The target was a Rieske (2Fe-2S) protein from Actinomycetes, with this sequence: MTVGAARLVQVAALADVPLGWVLKVRVGSRELAVAHNEDGIYVMDNSCTHAGGPVGDTRLKEGCFVECPWHNSVFDVRTGAVVRGPARKELKAYDVTVQDGKIFVSLPD

The starting design was a minibinder of 80 residues: SRLRELFRRVVRGDPDARRAAIREVRRIAESTSSPRVRRYAQALARQAEHLDPDDEETFRKQAENILEYLREFLEALAAQ

The site combined target strands, carrying Trp21, Asp57, Arg59 and Asn72, with loops carrying Lys61, Pro69, Trp70 and Arg84. From the binder's third helix, Arg39 and Tyr40 lay against target Trp21, while Arg46 and His50 reached target Asp57 and Trp70, respectively. From its fourth helix, Gln62 and Tyr69 hydrogen-bonded to the target backbone, and Glu68 paired with target Arg59 and Lys61.

Nothing here was measured: the structures were predicted, and every statement about binding was inferred from them. At each step, a script made one or more replacements in the best design so far, which we will call the reference.

The first step, p.Gln62Leu in the fourth helix, was predicted to weaken binding. Glutamine had hydrogen-bonded to the backbone of target Trp70, and with leucine the binder could not be placed reliably. Leucine is similar in size but has no polar group, so the missing bond was a plausible cause.

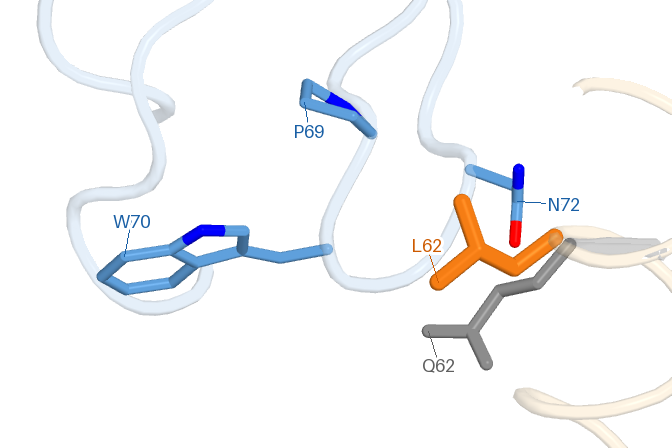
Here p.Gln62Leu is overlaid on the earlier pose, with the old side chain gray, the new one orange, and target Pro69, Trp70 and Asn72 blue. The close-ups each come from a single predicted structure, whose polar contacts are dashed; the text goes by what most predictions agree on, which may be fewer bonds.

In the third helix, p.Tyr40Met was also predicted to weaken binding. The tyrosine had rested against target Trp21 and Arg59, and the variant had no dependable pose. A flexible methionine may have been a poor substitute for a ring beside those flat groups.

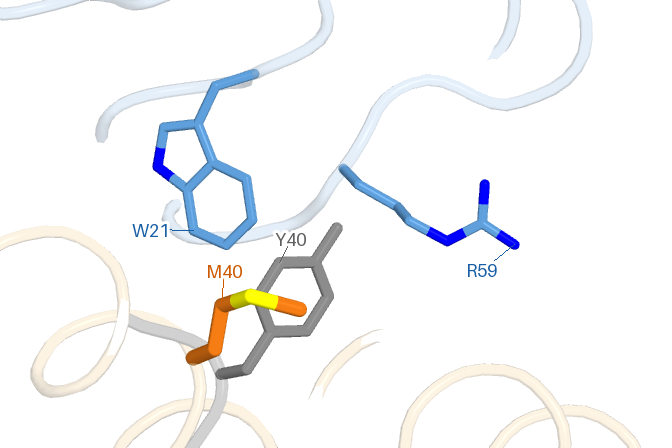
The earlier pose is shown with p.Tyr40Met near target Trp21 and Arg59.

Next came p.Arg46Gln in the third helix, which was predicted to strengthen binding. Arginine had bonded to the backbone of target Asp57; glutamine instead bonded to target Lys24 and the Gly56 backbone, and touched target Pro54. Elsewhere, binder Tyr69 gained contact with target Thr58, and binder Glu72 formed a salt bridge with target Arg59. A shorter, neutral side chain perhaps let the helices settle better. This became the reference.

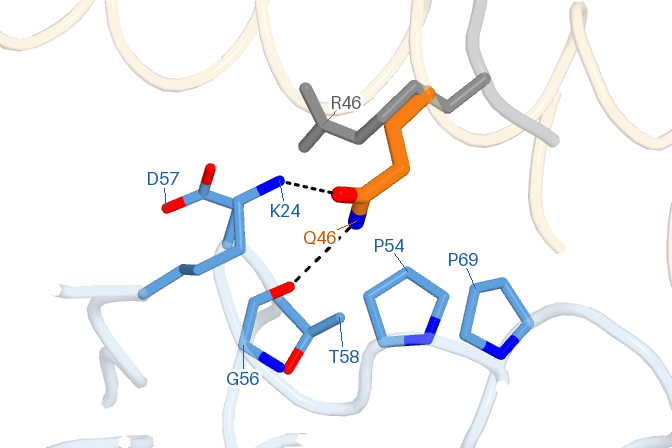
Target Lys24, Pro54, Gly56 and Asp57 surround p.Arg46Gln.

With p.Tyr69Gln in the fourth helix, predicted binding weakened sharply. Tyrosine had packed against target Trp21, Thr58 and Arg59 while bonding to the backbone of that arginine. Glutamine can form hydrogen bonds too, but probably lacked the reach and broad surface, and no convincing complex emerged.

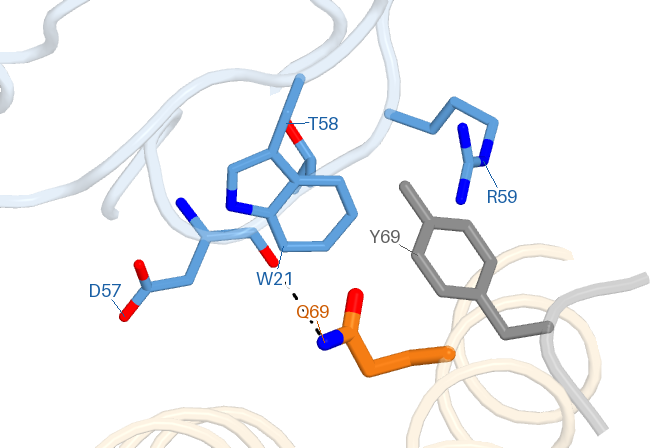
This view shows p.Tyr69Gln with target Trp21, Thr58 and Arg59.

The fourth-helix combination p.Lys61Arg + p.Asn65Gln + p.Tyr69Phe was predicted to weaken binding greatly. In the reference, binder Lys61 lay against target Asn72, and binder Asn65 only grazed the surface. Phenylalanine removed the hydroxyl at binder position 69, presumably costing the bond to the target Arg59 backbone, but the pose was uncertain and no single replacement could be blamed.

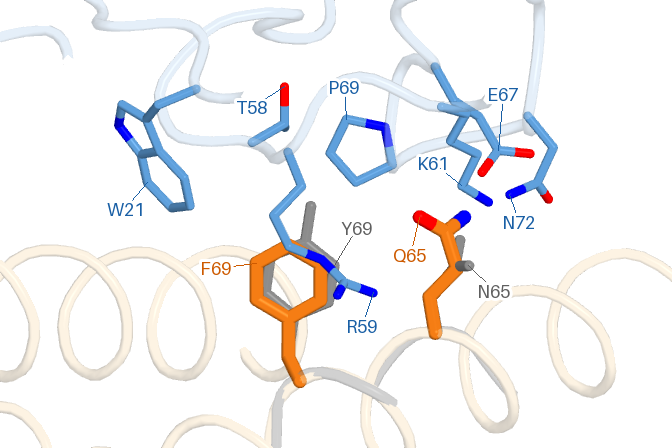
Both p.Tyr69Phe and p.Asn65Gln are overlaid on the earlier pose near target Arg59, Lys61 and Glu67.

Much weaker binding was likewise predicted for p.Arg39Trp + p.Glu68Tyr + p.Tyr69Gln, spanning both interface helices. These replaced an arginine lying on target Pro18 and Trp21, removed an acid paired with target Arg59, and repeated the loss of the tyrosine ring. The binder found no reliable placement, which p.Tyr69Gln alone had already been enough to cause.

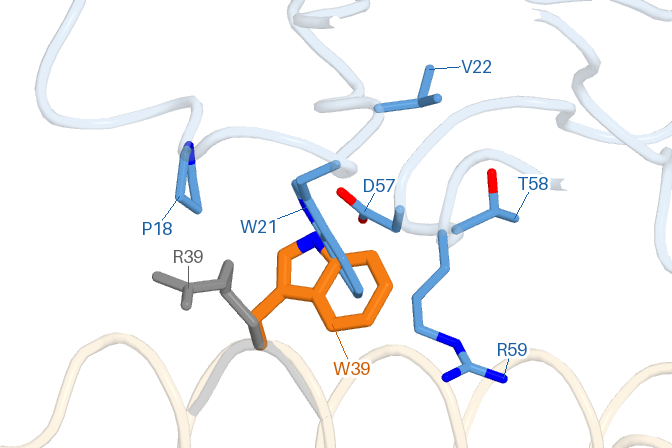
Target Pro18 and Trp21 appear beside p.Arg39Trp, overlaid on the earlier pose.

The step p.Gln47Tyr, in the third helix, left predicted binding essentially unchanged. Tyrosine kept the contact with target Pro69 and added a hydrogen bond to target Glu67. Meanwhile, binder Gln46 traded its bond to target Lys24 for one to the target Asp57 backbone, and binder Lys61 approached the similarly charged target Arg84. Gains and losses may have cancelled, and the reference stayed.

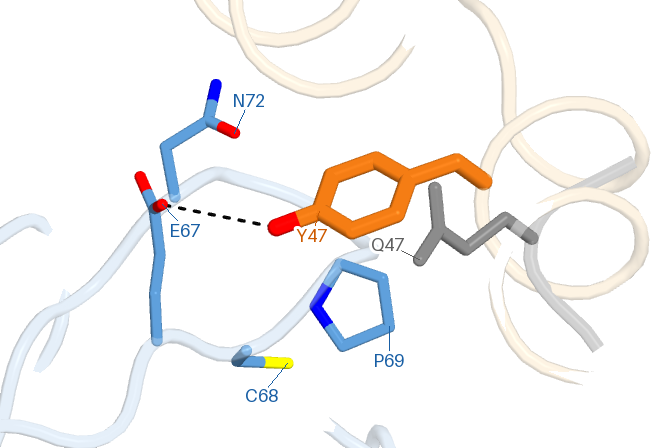
Here p.Gln47Tyr is drawn with target Glu67 and Pro69.

One turn along, p.His50Gln was predicted to weaken binding severely. Histidine had lain against target Trp70, and without it the pose was unresolved. Since glutamine preserves polarity but not the ring, contact between the two rings seemed important.

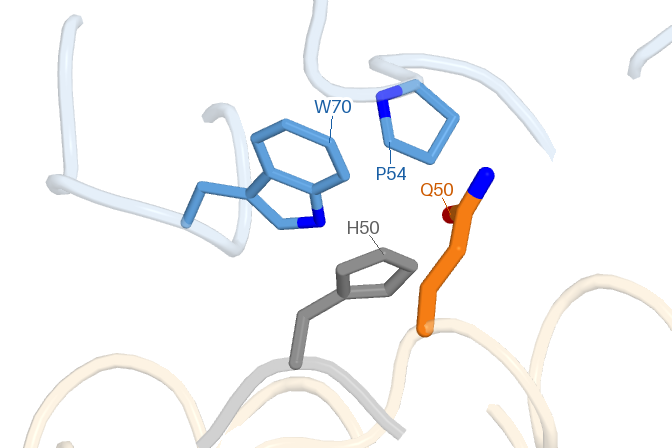
Target Pro54 and Trp70 accompany p.His50Gln.

Back in the fourth helix, p.Gln62Tyr weakened predicted binding by a wide margin. Again the amide that bonded to the target Trp70 backbone was gone, and again no trustworthy pose appeared. Together with the leucine result, this suggested a need for a polar group at glutamine's particular reach.

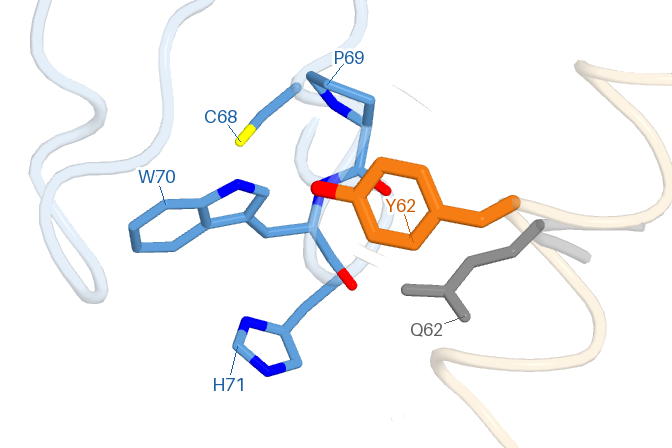
The overlay places p.Gln62Tyr on the earlier pose by target Pro69, Trp70 and His71.

The replacement p.Ala43Leu, in the third helix, was predicted to strengthen binding. Alanine had scarcely reached target Trp21 and Asp57, whereas leucine packed against target Pro69. The binder shifted: its Gln46 left target Lys24, met target Pro69 and bonded to target Trp70, while its Tyr40 lost contact with target Arg59. The larger nonpolar side chain probably filled space that alanine had left open. This design took over as the reference.

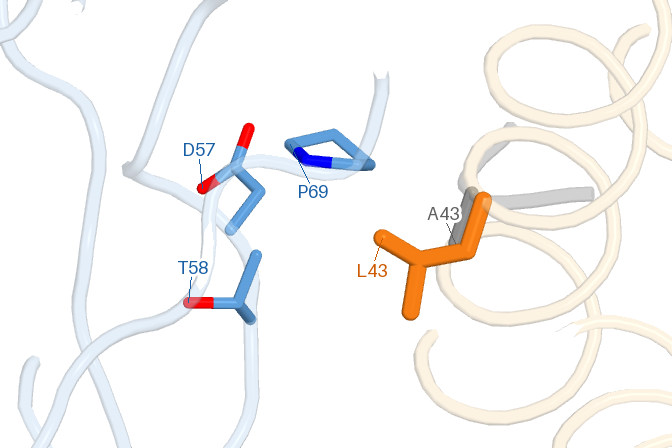
With the old binder laid onto the new pose, p.Ala43Leu appears near target Asp57, Thr58 and Pro69.

For p.Gln42Leu + p.Lys61Arg, the prediction was stronger binding. Binder position 42, in the third helix, had no persistent target contact before or after. In the fourth helix, arginine lay against target Asn72 and Arg84 as lysine had, still close to a like charge, and binder Gln47 gained contact with target Pro69. These contacts did not clearly explain the gain. Both replacements were carried forward.

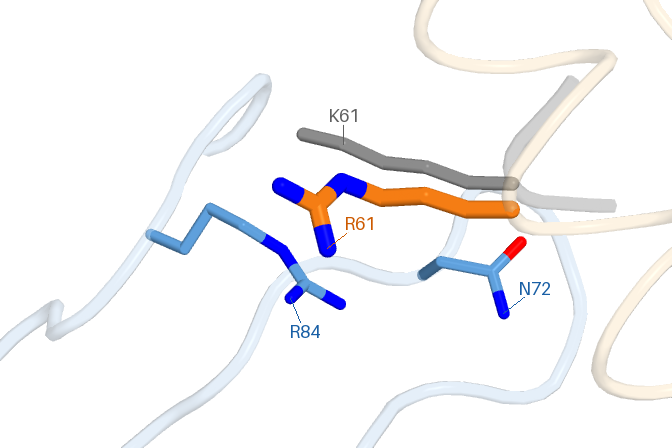
This close-up shows p.Lys61Arg with target Asn72 and Arg84.

Then p.Glu5Asp + p.Arg39Met + p.Gln47Tyr was predicted to strengthen binding. Binder position 5, in the first helix, made no lasting target contact. Methionine kept arginine's contact with target Trp21 and extended it to target Asp57 and Thr58. Tyrosine stayed on target Pro69 but gave up glutamine's hydrogen bonds. Binder Arg36 took over from Tyr40 against target Trp21, and binder Leu43 reached target Thr58. Better nonpolar packing may have outweighed the lost bonds, although the credit could not be divided, and p.Gln47Tyr alone had been neutral earlier. All three entered the reference.

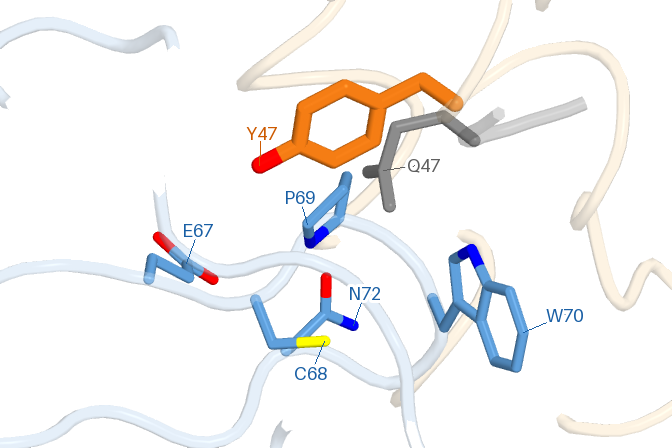
Target Pro69, Trp70 and Asn72 are drawn around p.Gln47Tyr.

Predicted binding weakened drastically with p.Gln46Tyr. Glutamine had fitted against target Pro54 and Pro69 while bonding to target Trp70, and the variant could not be positioned with confidence. Both arginine and tyrosine had now fared worse than glutamine here, suggesting limited room.

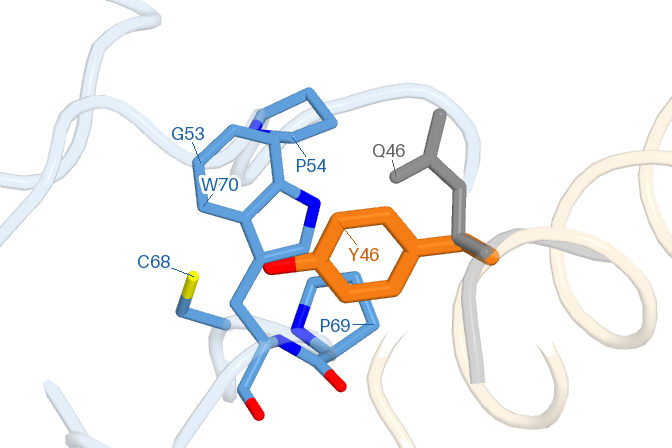
On the earlier pose, p.Gln46Tyr is shown among target Pro54, Pro69 and Trp70.

The pair p.Tyr47Phe + p.Glu72Asp was predicted to weaken binding substantially. Phenylalanine still touched target Pro69, and aspartate, in the fourth helix, kept the salt bridge to target Arg59 but no longer packed against it. Binder Met39 and Leu43 both lost target Thr58. Trimming a hydroxyl and a methylene together apparently loosened packing well beyond the replaced residues.

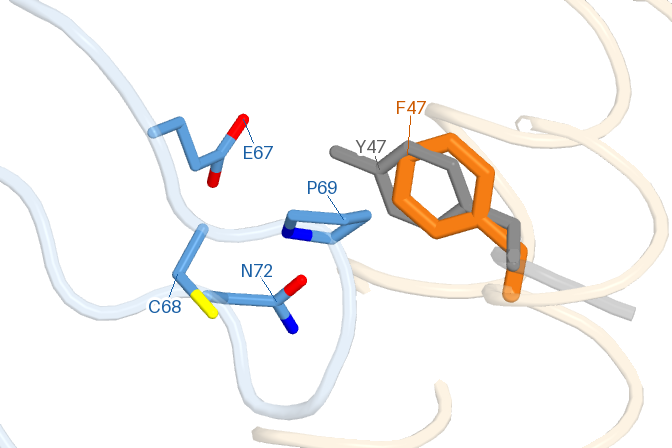
Here p.Tyr47Phe sits beside target Glu67 and Pro69.

In the fourth helix, p.Arg61Met + p.Glu68Tyr was predicted to weaken binding. Methionine retained target Asn72 and removed the like charge near target Arg84, along with the packing there. Tyrosine found no steady partner, and target Arg59 lost its salt bridges to both binder positions 68 and 72. That loss plausibly outweighed any relief from repulsion.

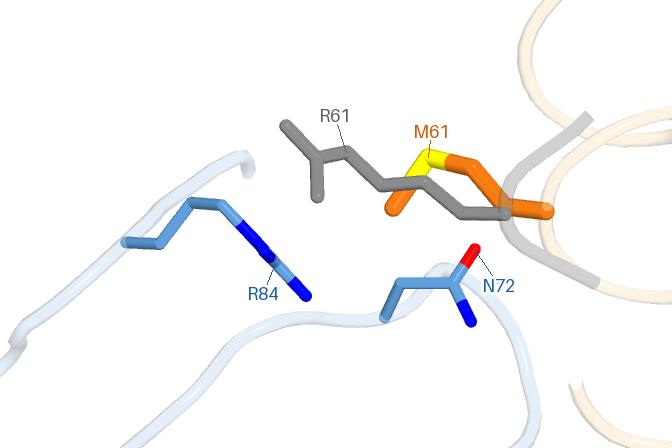
Target Asn72 and Arg84 are shown with p.Arg61Met.

A large weakening of binding was predicted for p.Asn65His, in the same helix. Histidine preserved asparagine's hydrogen bonds to target Lys61 and Glu67, and even added packing on the latter. However, binder Tyr69 and Glu72 stopped packing against target Arg59. The ring may have displaced its neighbours, though the contacts only partly accounted for so large an effect.

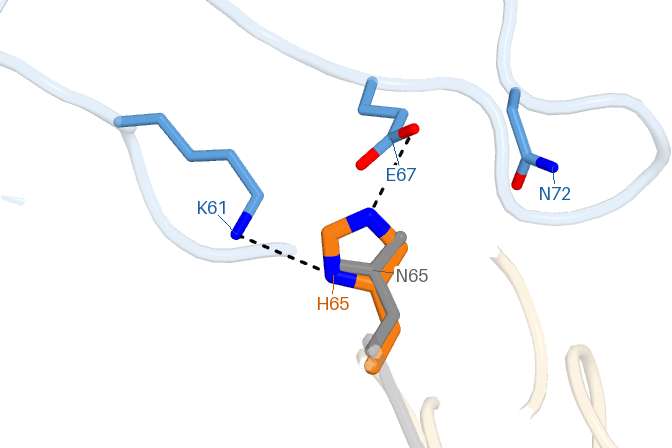
This view places p.Asn65His by target Lys61, Glu67 and Asn72.

Together, p.Leu43Ser + p.Arg61Asn + p.Tyr69Phe were predicted to weaken binding greatly. Serine exchanged leucine's packing on target Thr58 and Pro69 for a bond to the target Asp57 backbone. Asparagine only brushed target Asn72, while phenylalanine stayed on target Arg59. Binder Gln46 and His50 also lost their bonds to target Trp70. The smaller side chains probably left the interface less well supported, but their effects were not separated.

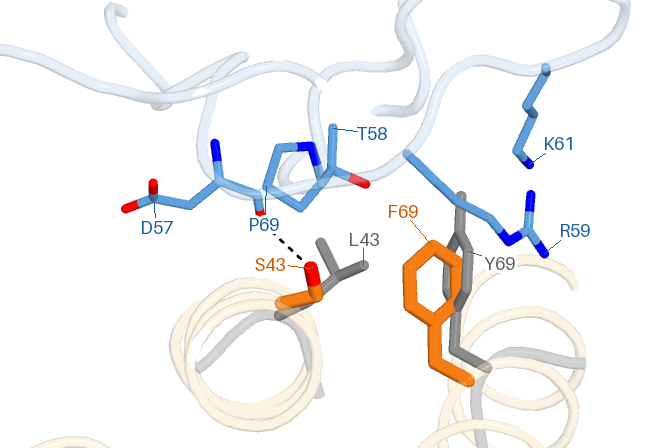
Both p.Leu43Ser and p.Tyr69Phe appear with target Asp57, Thr58, Arg59 and Pro69.

Along the third helix, p.Met39Arg + p.Leu42Ile + p.Tyr47Asn made predicted binding far weaker. Arginine touched only target Trp21, and isoleucine had no steady contact. Asparagine bonded to target Asn72 and the backbone of target Pro69 and Trp70, yet binder Arg36, Leu43 and Gln46 each lost some packing. Extra hydrogen bonds seemed unable to compensate for a poorer fit.

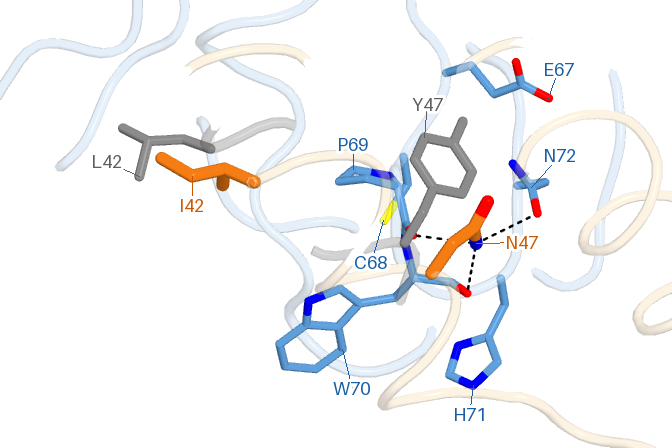
The replacements p.Tyr47Asn and p.Leu42Ile are drawn with target Pro69, Trp70 and Asn72.

The step p.Gln46Ile + p.His50Trp + p.Arg61Tyr was predicted to weaken binding severely. It replaced both third-helix residues that bonded to target Trp70, along with the arginine lying on target Asn72 and Arg84. No credible pose remained, so crowding and lost hydrogen bonds were only possible explanations.

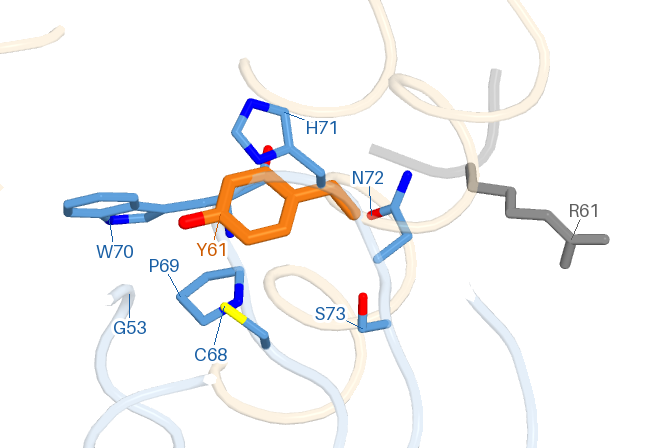
Overlaid on the earlier pose, p.Arg61Tyr is shown with target Trp70, His71 and Asn72.

The best design overall was therefore the reference from the twelfth step, carrying p.Glu5Asp + p.Arg39Met + p.Gln42Leu + p.Ala43Leu + p.Arg46Gln + p.Gln47Tyr + p.Lys61Arg. Its interface was modelled with confidence, and it was predicted to bind far more strongly than the start.

Its sequence was: SRLRDLFRRVVRGDPDARRAAIREVRRIAESTSSPRVRMYALLLAQYAEHLDPDDEETFRRQAENILEYLREFLEALAAQ

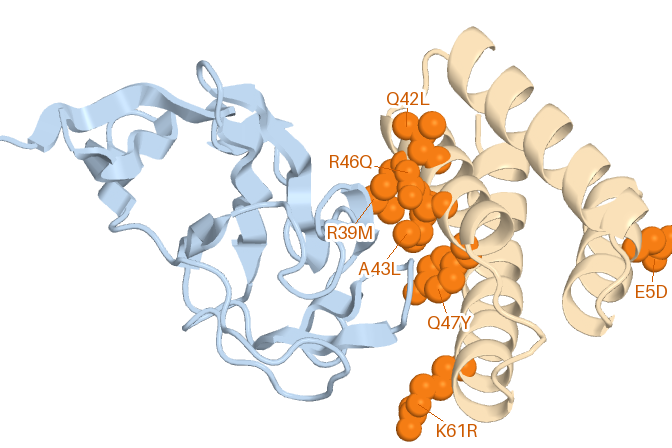
The whole final complex shows the target in pale blue and the binder in pale orange, with side chains that differ from the start as orange spheres.

So what did this target want from a binder? On the binder's third helix, the predictions favored nonpolar packing across target Trp21, Thr58 and Pro69: leucine at 43, supported by its own step, and methionine at 39 with tyrosine at 47, supported only in combination. Around target Trp70 they favored closely fitted polar residues, namely binder Gln46, His50 and Gln62. On the fourth helix, they favored binder Tyr69 and the glutamates at 68 and 72 facing target Arg59, a compact asparagine at 65 for target Lys61 and Glu67, and, less certainly, arginine at 61 against target Asn72.

The predictions argued against bulky rings at binder positions 46, 62 and 65, against removing the rings at 50 and 69 or, in the starting pose, at 40, and against losing the amide at 62. They also disfavored combinations that removed or shortened the acids facing target Arg59, or that traded third-helix packing for additional hydrogen bonds.